The target was an ACB domain-containing protein.

Target sequence: MGLKEDFDKAAEEAKALPDNTSNDDKLSLYGLFKQATVGDNTTSRPGIFEPKGKAKWDAWDKEKGKSKEEAMQAYIDLVQSLKAKYGA

Starting binder sequence: SGLTPEEHDRFILPGFEEEDKRERAIIKAMYPEILRLRDIARARVAAAPTPEEEALLTRLEDLTEGKLPGANVETFEKLIALAREVLGQ

Predicted complex (target, then binder):
Amino acid sequence: MGLKEDFDKAAEEAKALPDNTSNDDKLSLYGLFKQATVGDNTTSRPGIFEPKGKAKWDAWDKEKGKSKEEAMQAYIDLVQSLKAKYGA
Amino acid sequence: SGLTPEEHDRFILPGFEEEDKRERAIIKAMYPEILRLRDIARARVAAAPTPEEEALLTRLEDLTEGKLPGANVETFEKLIALAREVLGQ
């Protein structure tokens, strides 16, 4: 089973995380997914009128510099950690 | 195959940016009052500052410079209320 297949499986498994999964944990998954699928963030940071857009932007920007493969592996690891944390 | 970024976003942070759209209009409506209070605070600190006025101005400046990335409607509401109390407005 290759890295991409494992990554795709982890993303499907993330759907089963419970509703009480923290926003910080959800933002971490979001940021790694964007890094894994799009790569480095090259977009402008949202302004003061968009606090949640800023949080998403920051979560993606935090992963800048990771290769897509590194981000895929980090995403897989995070999903497994969160499944253990929330009992999923 | 696999999920697109848009599909992933939709399930991992459902409604997250919709809250921004709603909050954006409310925050934008409060922004002129933030600017008014900041200008008053600037004048007070320039003349004869108190520590309370200096702290308030720092928070107002940080907010208007985009240095408070977690700011939301509640942040703006609380800061307006505090500024009005501190500045007698």

All structures and binding effects described here were computed, not measured.

The first trial combined F16W and F76W, which our calculations indicated favored complex formation. The binder's Trp16 kept the phenylalanine's contacts with target Leu27, Lys52 and Lys56 and added Asn23. In the binder's fourth helix, Trp76 rested against target Ile48, which Phe76 had only grazed. The larger rings probably buried more surface, although binder Glu23 lost its salt bridge to target Lys52. This double variant became the baseline.

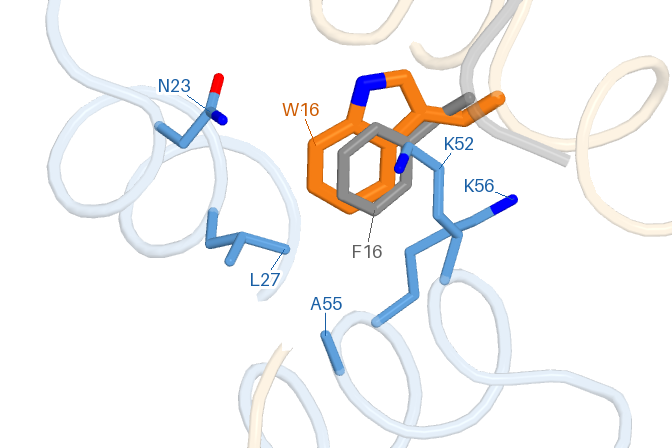
F16W is shown with the old side chain in gray, the new in orange, and target Asn23, Leu27, Lys52, Ala55 and Lys56 in blue. Throughout, dashed lines are the polar contacts of just the one model drawn; the text goes by what most predictions agree on, which may be fewer bonds.

The variant carrying D9E and A71L was predicted to engage the target more strongly than the baseline did. In the first helix, Glu9 kept the aspartate's packing against target Tyr30 and its salt bridge to Lys56, while loop residue 71 still only brushed target Pro51. The gains lay elsewhere: binder Leu63 met target Ile48, and the backbones of binder Gly66 and Leu68 hydrogen-bonded to target Arg45 and Lys54, respectively, suggesting a better-seated loop. Both mutations were carried forward.

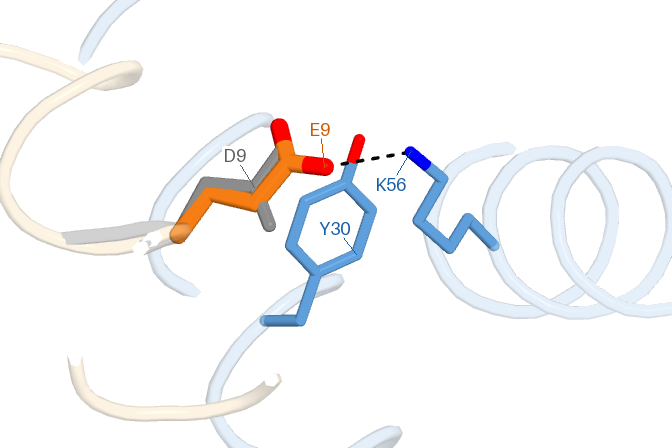
D9E is shown with target Tyr30 and Lys56.

With H8M and E9R, modelled binding worsened greatly. Met8 lay against target Leu29, Phe33 and Tyr75 but lacked the histidine's hydrogen bond to Tyr75. Arg9 replaced the salt bridge to target Lys56 with a positive charge close to that lysine. Either the repulsion or the missing bond could have contributed, and neither mutation was kept.

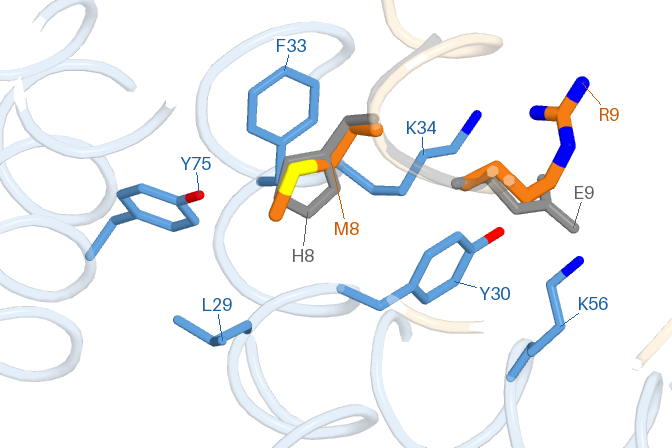
H8M and E9R are shown with target Leu29, Tyr30, Phe33, Lys56 and Tyr75.

Variant I12Q was predicted to be roughly affinity-preserving. Glutamine contacted target Lys26 and Leu29 as isoleucine had, although binder Pro5 drew away from target Phe33. This first-helix position apparently tolerated a polar side chain, but the baseline was unchanged.

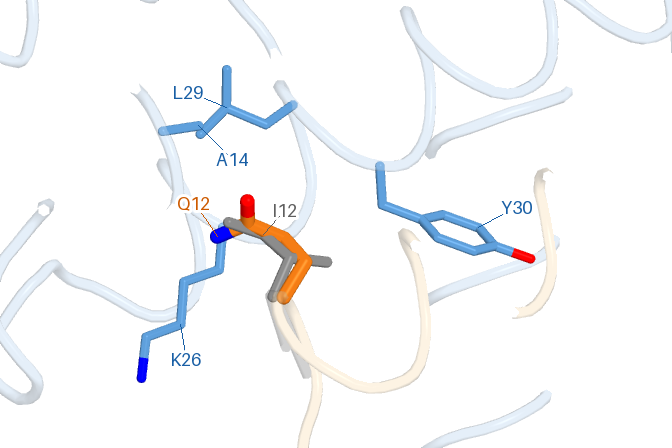
I12Q is shown with target Ala14, Lys26, Leu29 and Tyr30.

In terms of expected binding, L63Y with L68V made the binder inferior to the baseline. In the third helix, Tyr63 scarcely reached target Ile48, where leucine had packed. The backbone hydrogen bond from binder residue 68 to target Lys54 disappeared, as did those from binder Gly66 to target Arg45 and Lys54. The bulky ring or the beta-branched valine may have displaced the loop, and both were dropped.

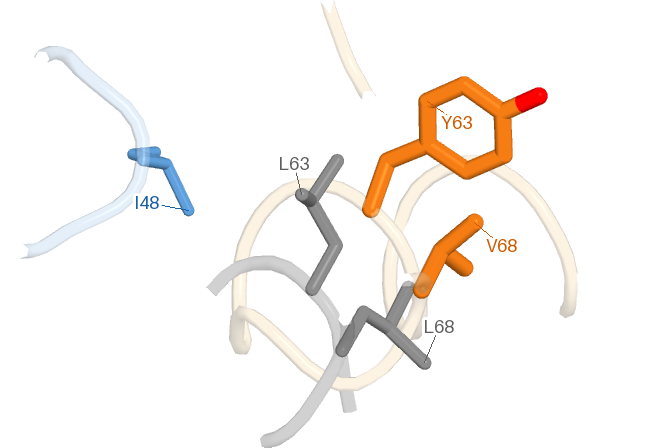
L68V and L63Y are shown with target Ile48.

The computed outcome of L71V was a loss of binding strength. Valine, like leucine, hardly touched target Pro51, but binder Leu63 left target Ile48 and the loop's backbone bonds to target Lys54 broke. Leu71, which was retained, therefore seemed to act indirectly by positioning nearby residues.

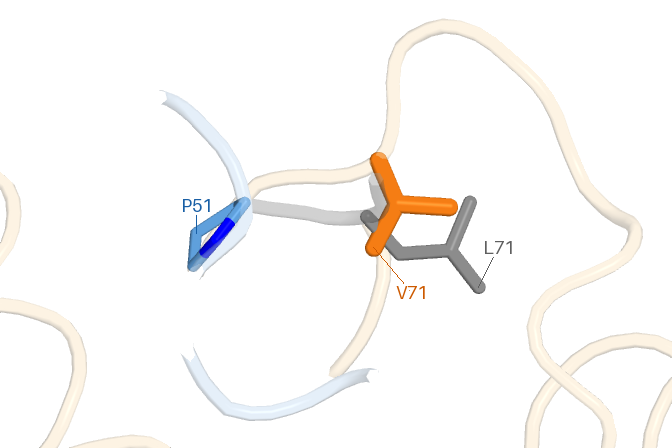
L71V is shown with target Pro51.

Our calculations indicated that E23L disfavored complex formation. In the second helix, Leu23 packed against target Pro51, which glutamate had only skimmed. However, binder Glu19 lost its salt bridge to target Lys52, and binder Leu63 and Leu68 lost their contacts. These losses may have outweighed the gains, which included a salt bridge from binder Arg24 to target Glu50. Glu23 stayed.

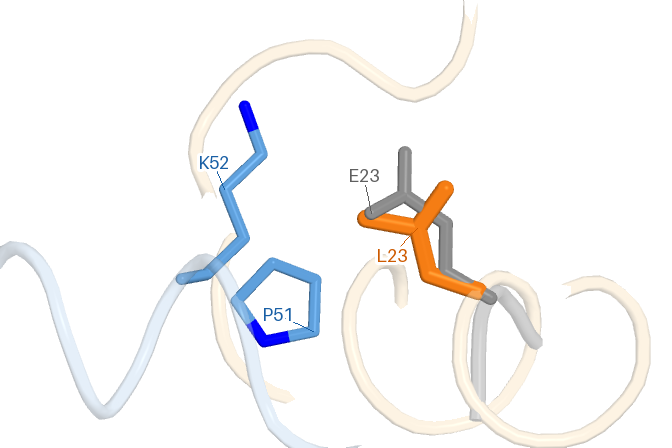
E23L is shown with target Pro51 and Lys52.

The variant with K28W and K67Q was predicted to engage the target less strongly than the baseline did. Trp28 in the second helix lay against target Phe49 as lysine had, and loop residue 67 remained only marginally in touch with target Arg45. The contacts did not explain the loss, and the pair was set aside.

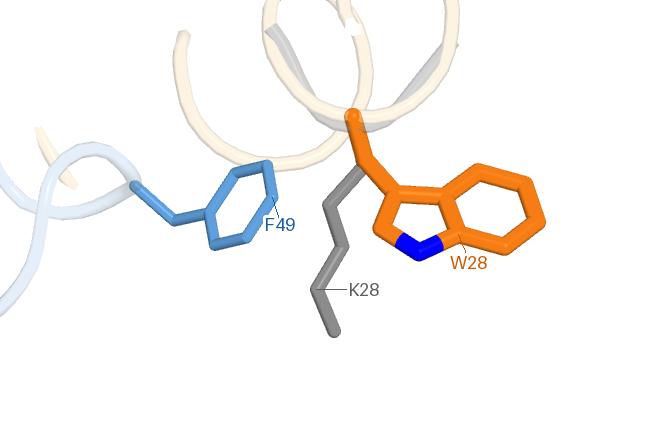
K28W is shown with target Phe49.

When L13K and D20E were tried together, modelled binding roughly held. Loop residue Lys13 kept contact with target Lys26 but gave up Leu27, Tyr30 and Lys56. Glu20 preserved the aspartate's hydrogen bonds to the backbone of target Lys52 and Gly53, and binder Glu23 regained its salt bridge. Gains and losses may have cancelled, and the baseline stood.

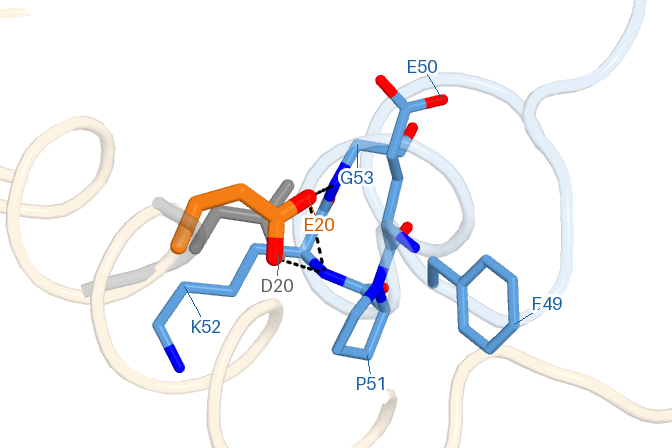
D20E is shown with target Phe49, Glu50, Pro51, Lys52 and Gly53.

The pairing of R24K and L71P was computed to be affinity-lowering. Both original side chains had made only glancing contact, whereas Lys24 packed against target Phe49 and formed a salt bridge with Glu50, and Pro71 met target Pro51. Binder Leu63, however, lost target Ile48. Proline may have constrained the loop unfavorably, but this trial could not separate the mutations, and neither was kept.

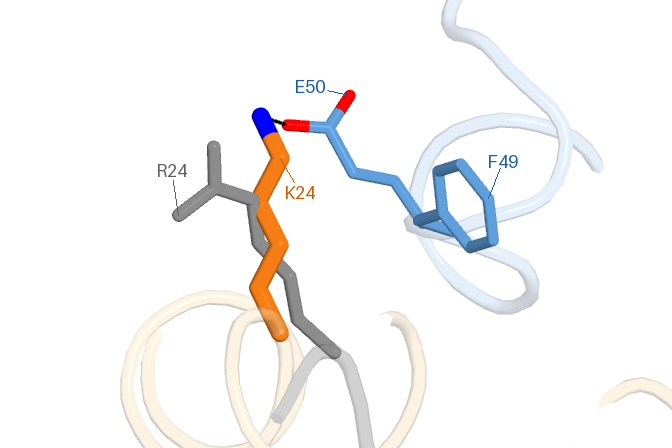
R24K is shown with target Phe49 and Glu50.

Y31F with W76M left the binder inferior to the baseline in predicted binding. Phe31 in the second helix preserved the tyrosine's packing against target Ile48 and Phe49. Met76 made no lasting contact, and binder Leu63 also withdrew from target Ile48. Poorer coverage of that hydrophobic residue was a plausible cause, and the baseline was retained.

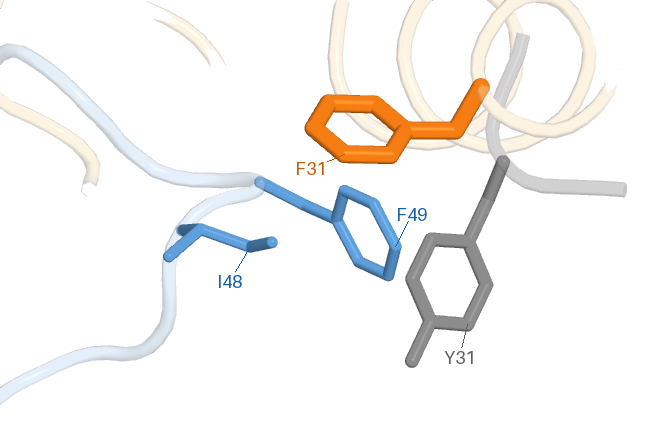
Y31F is shown with target Ile48 and Phe49.

The modelled outcome of H8Y with F11A was essentially no change in binding. Tyr8 reproduced the histidine's packing against target Phe33 and Tyr75 and, unlike methionine, its hydrogen bond to Tyr75. Binder Ala11 kept target Lys15 but lost Ala14, which binder Ile12 picked up while releasing Leu29. That rearrangement may have compensated for the missing ring. Neither mutation was adopted.

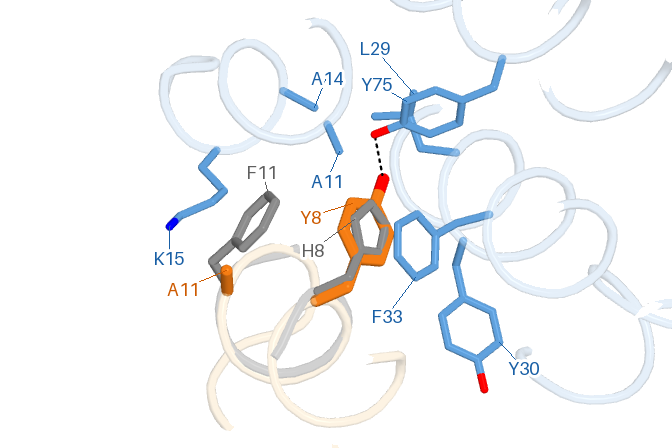
H8Y and F11A are shown with target residues including Ala14, Lys15, Phe33 and Tyr75.

Our calculations indicated that E9A with L71A disfavored complex formation. Ala9 still touched target Tyr30 but could not form a salt bridge with Lys56. With alanine restored at binder position 71, the Leu63 contact and the loop's bonds to target Lys54 vanished, as they had with valine. Either mutation could have mattered, and both were discarded.

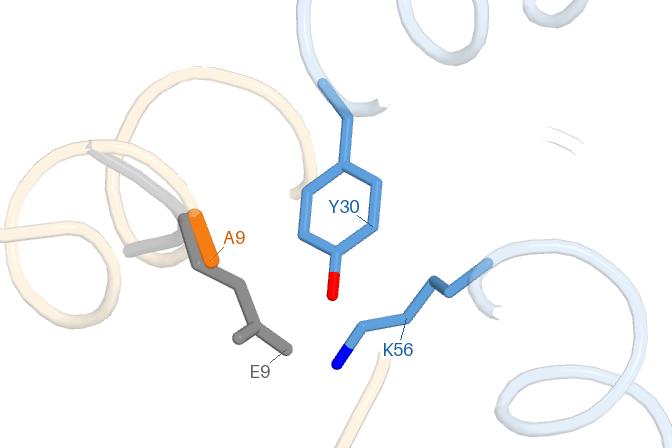
E9A is shown with target Tyr30 and Lys56.

The R24V variant was expected to engage the target less strongly than the baseline did. Valine packed more closely against target Phe49 than arginine had, and the backbone of binder Leu71 gained a hydrogen bond to target Lys52. Yet binder Leu63 and Trp76 both left target Ile48, and binder Leu68 lost its bond to target Lys54. The closer local fit seemingly came at the expense of other contacts, and Arg24 stayed.

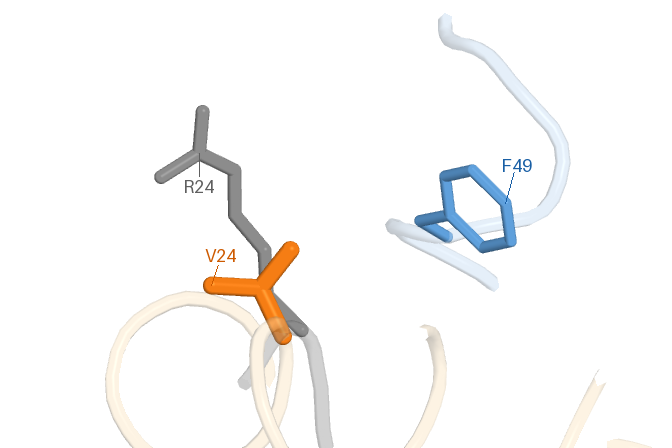
R24V is shown with target Phe49.

With E19R and L68K, predicted binding held about steady. Arg19 in the second helix still lay against target Lys52, but without the salt bridge, and binder residues 66 and 68 lost their bonds to target Lys54. New packing, of binder Pro69 against target Pro51 and Lys54 and of binder Leu71 against target Asn23, may have compensated. The baseline was kept.

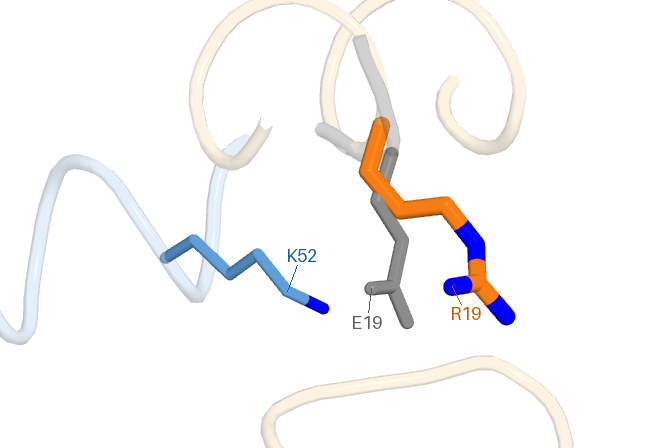
E19R is shown with target Lys52.

Variant D20Q was predicted to be affinity-enhancing. In the second helix, Gln20 kept the aspartate's packing against target Glu50 and Lys52 and its hydrogen bonds to the backbone of Lys52 and Gly53, and added a bond to the backbone of Phe49. Binder Glu23 also recovered its salt bridge to target Lys52. An amide can donate hydrogen bonds as well as accept them, which probably explained why glutamine made a bond that aspartate and glutamate had not. The mutation was kept.

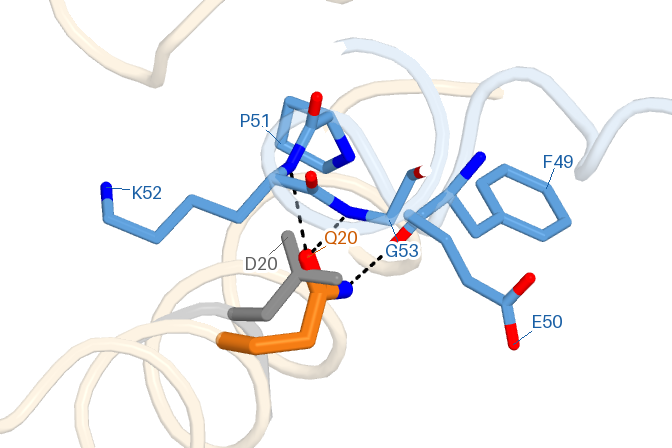
D20Q is shown with target Phe49, Glu50, Pro51, Lys52 and Gly53.

The best design overall carried D9E, F16W, D20Q, A71L and F76W. Its predicted binding was far better than that of the starting binder, and its interface was modelled with confidence.

Final binder sequence: SGLTPEEHERFILPGWEEEQKRERAIIKAMYPEILRLRDIARARVAAAPTPEEEALLTRLEDLTEGKLPGLNVETWEKLIALAREVLGQ

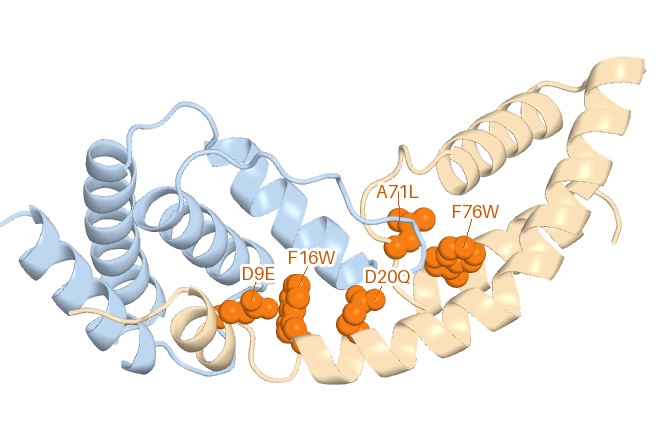
The final complex is shown with the target in pale blue, the binder in pale orange, and side chains that differ from the start as orange spheres.

Against the target's helices, the predictions favored an acidic residue at binder position 9 to pair with target Lys56, a hydrogen-bonding ring at position 8 beside target Phe33 and Tyr75, and a large aromatic at position 16 against target Leu27, Lys52 and Lys56. At the target's loop, they favored aromatic cover for Ile48 and Phe49, supplied by binder Tyr31 and, for Ile48, Trp76. All these preferences were inferred from paired mutations.

Single mutations gave firmer support to four binder residues: Gln20, whose amide bonded to the target backbone; Glu23 and Arg24, which outperformed the hydrophobic replacements tried; and Leu71, which seemed to hold the binder's loop against target Arg45 and Lys54. Binder positions 11, 12, 13 and 19 appeared more tolerant. The predictions argued against a positive charge at position 9 combined with loss of the hydrogen bond at position 8, against smaller side chains at position 71, and against gaining local packing at the cost of uncovering target Ile48.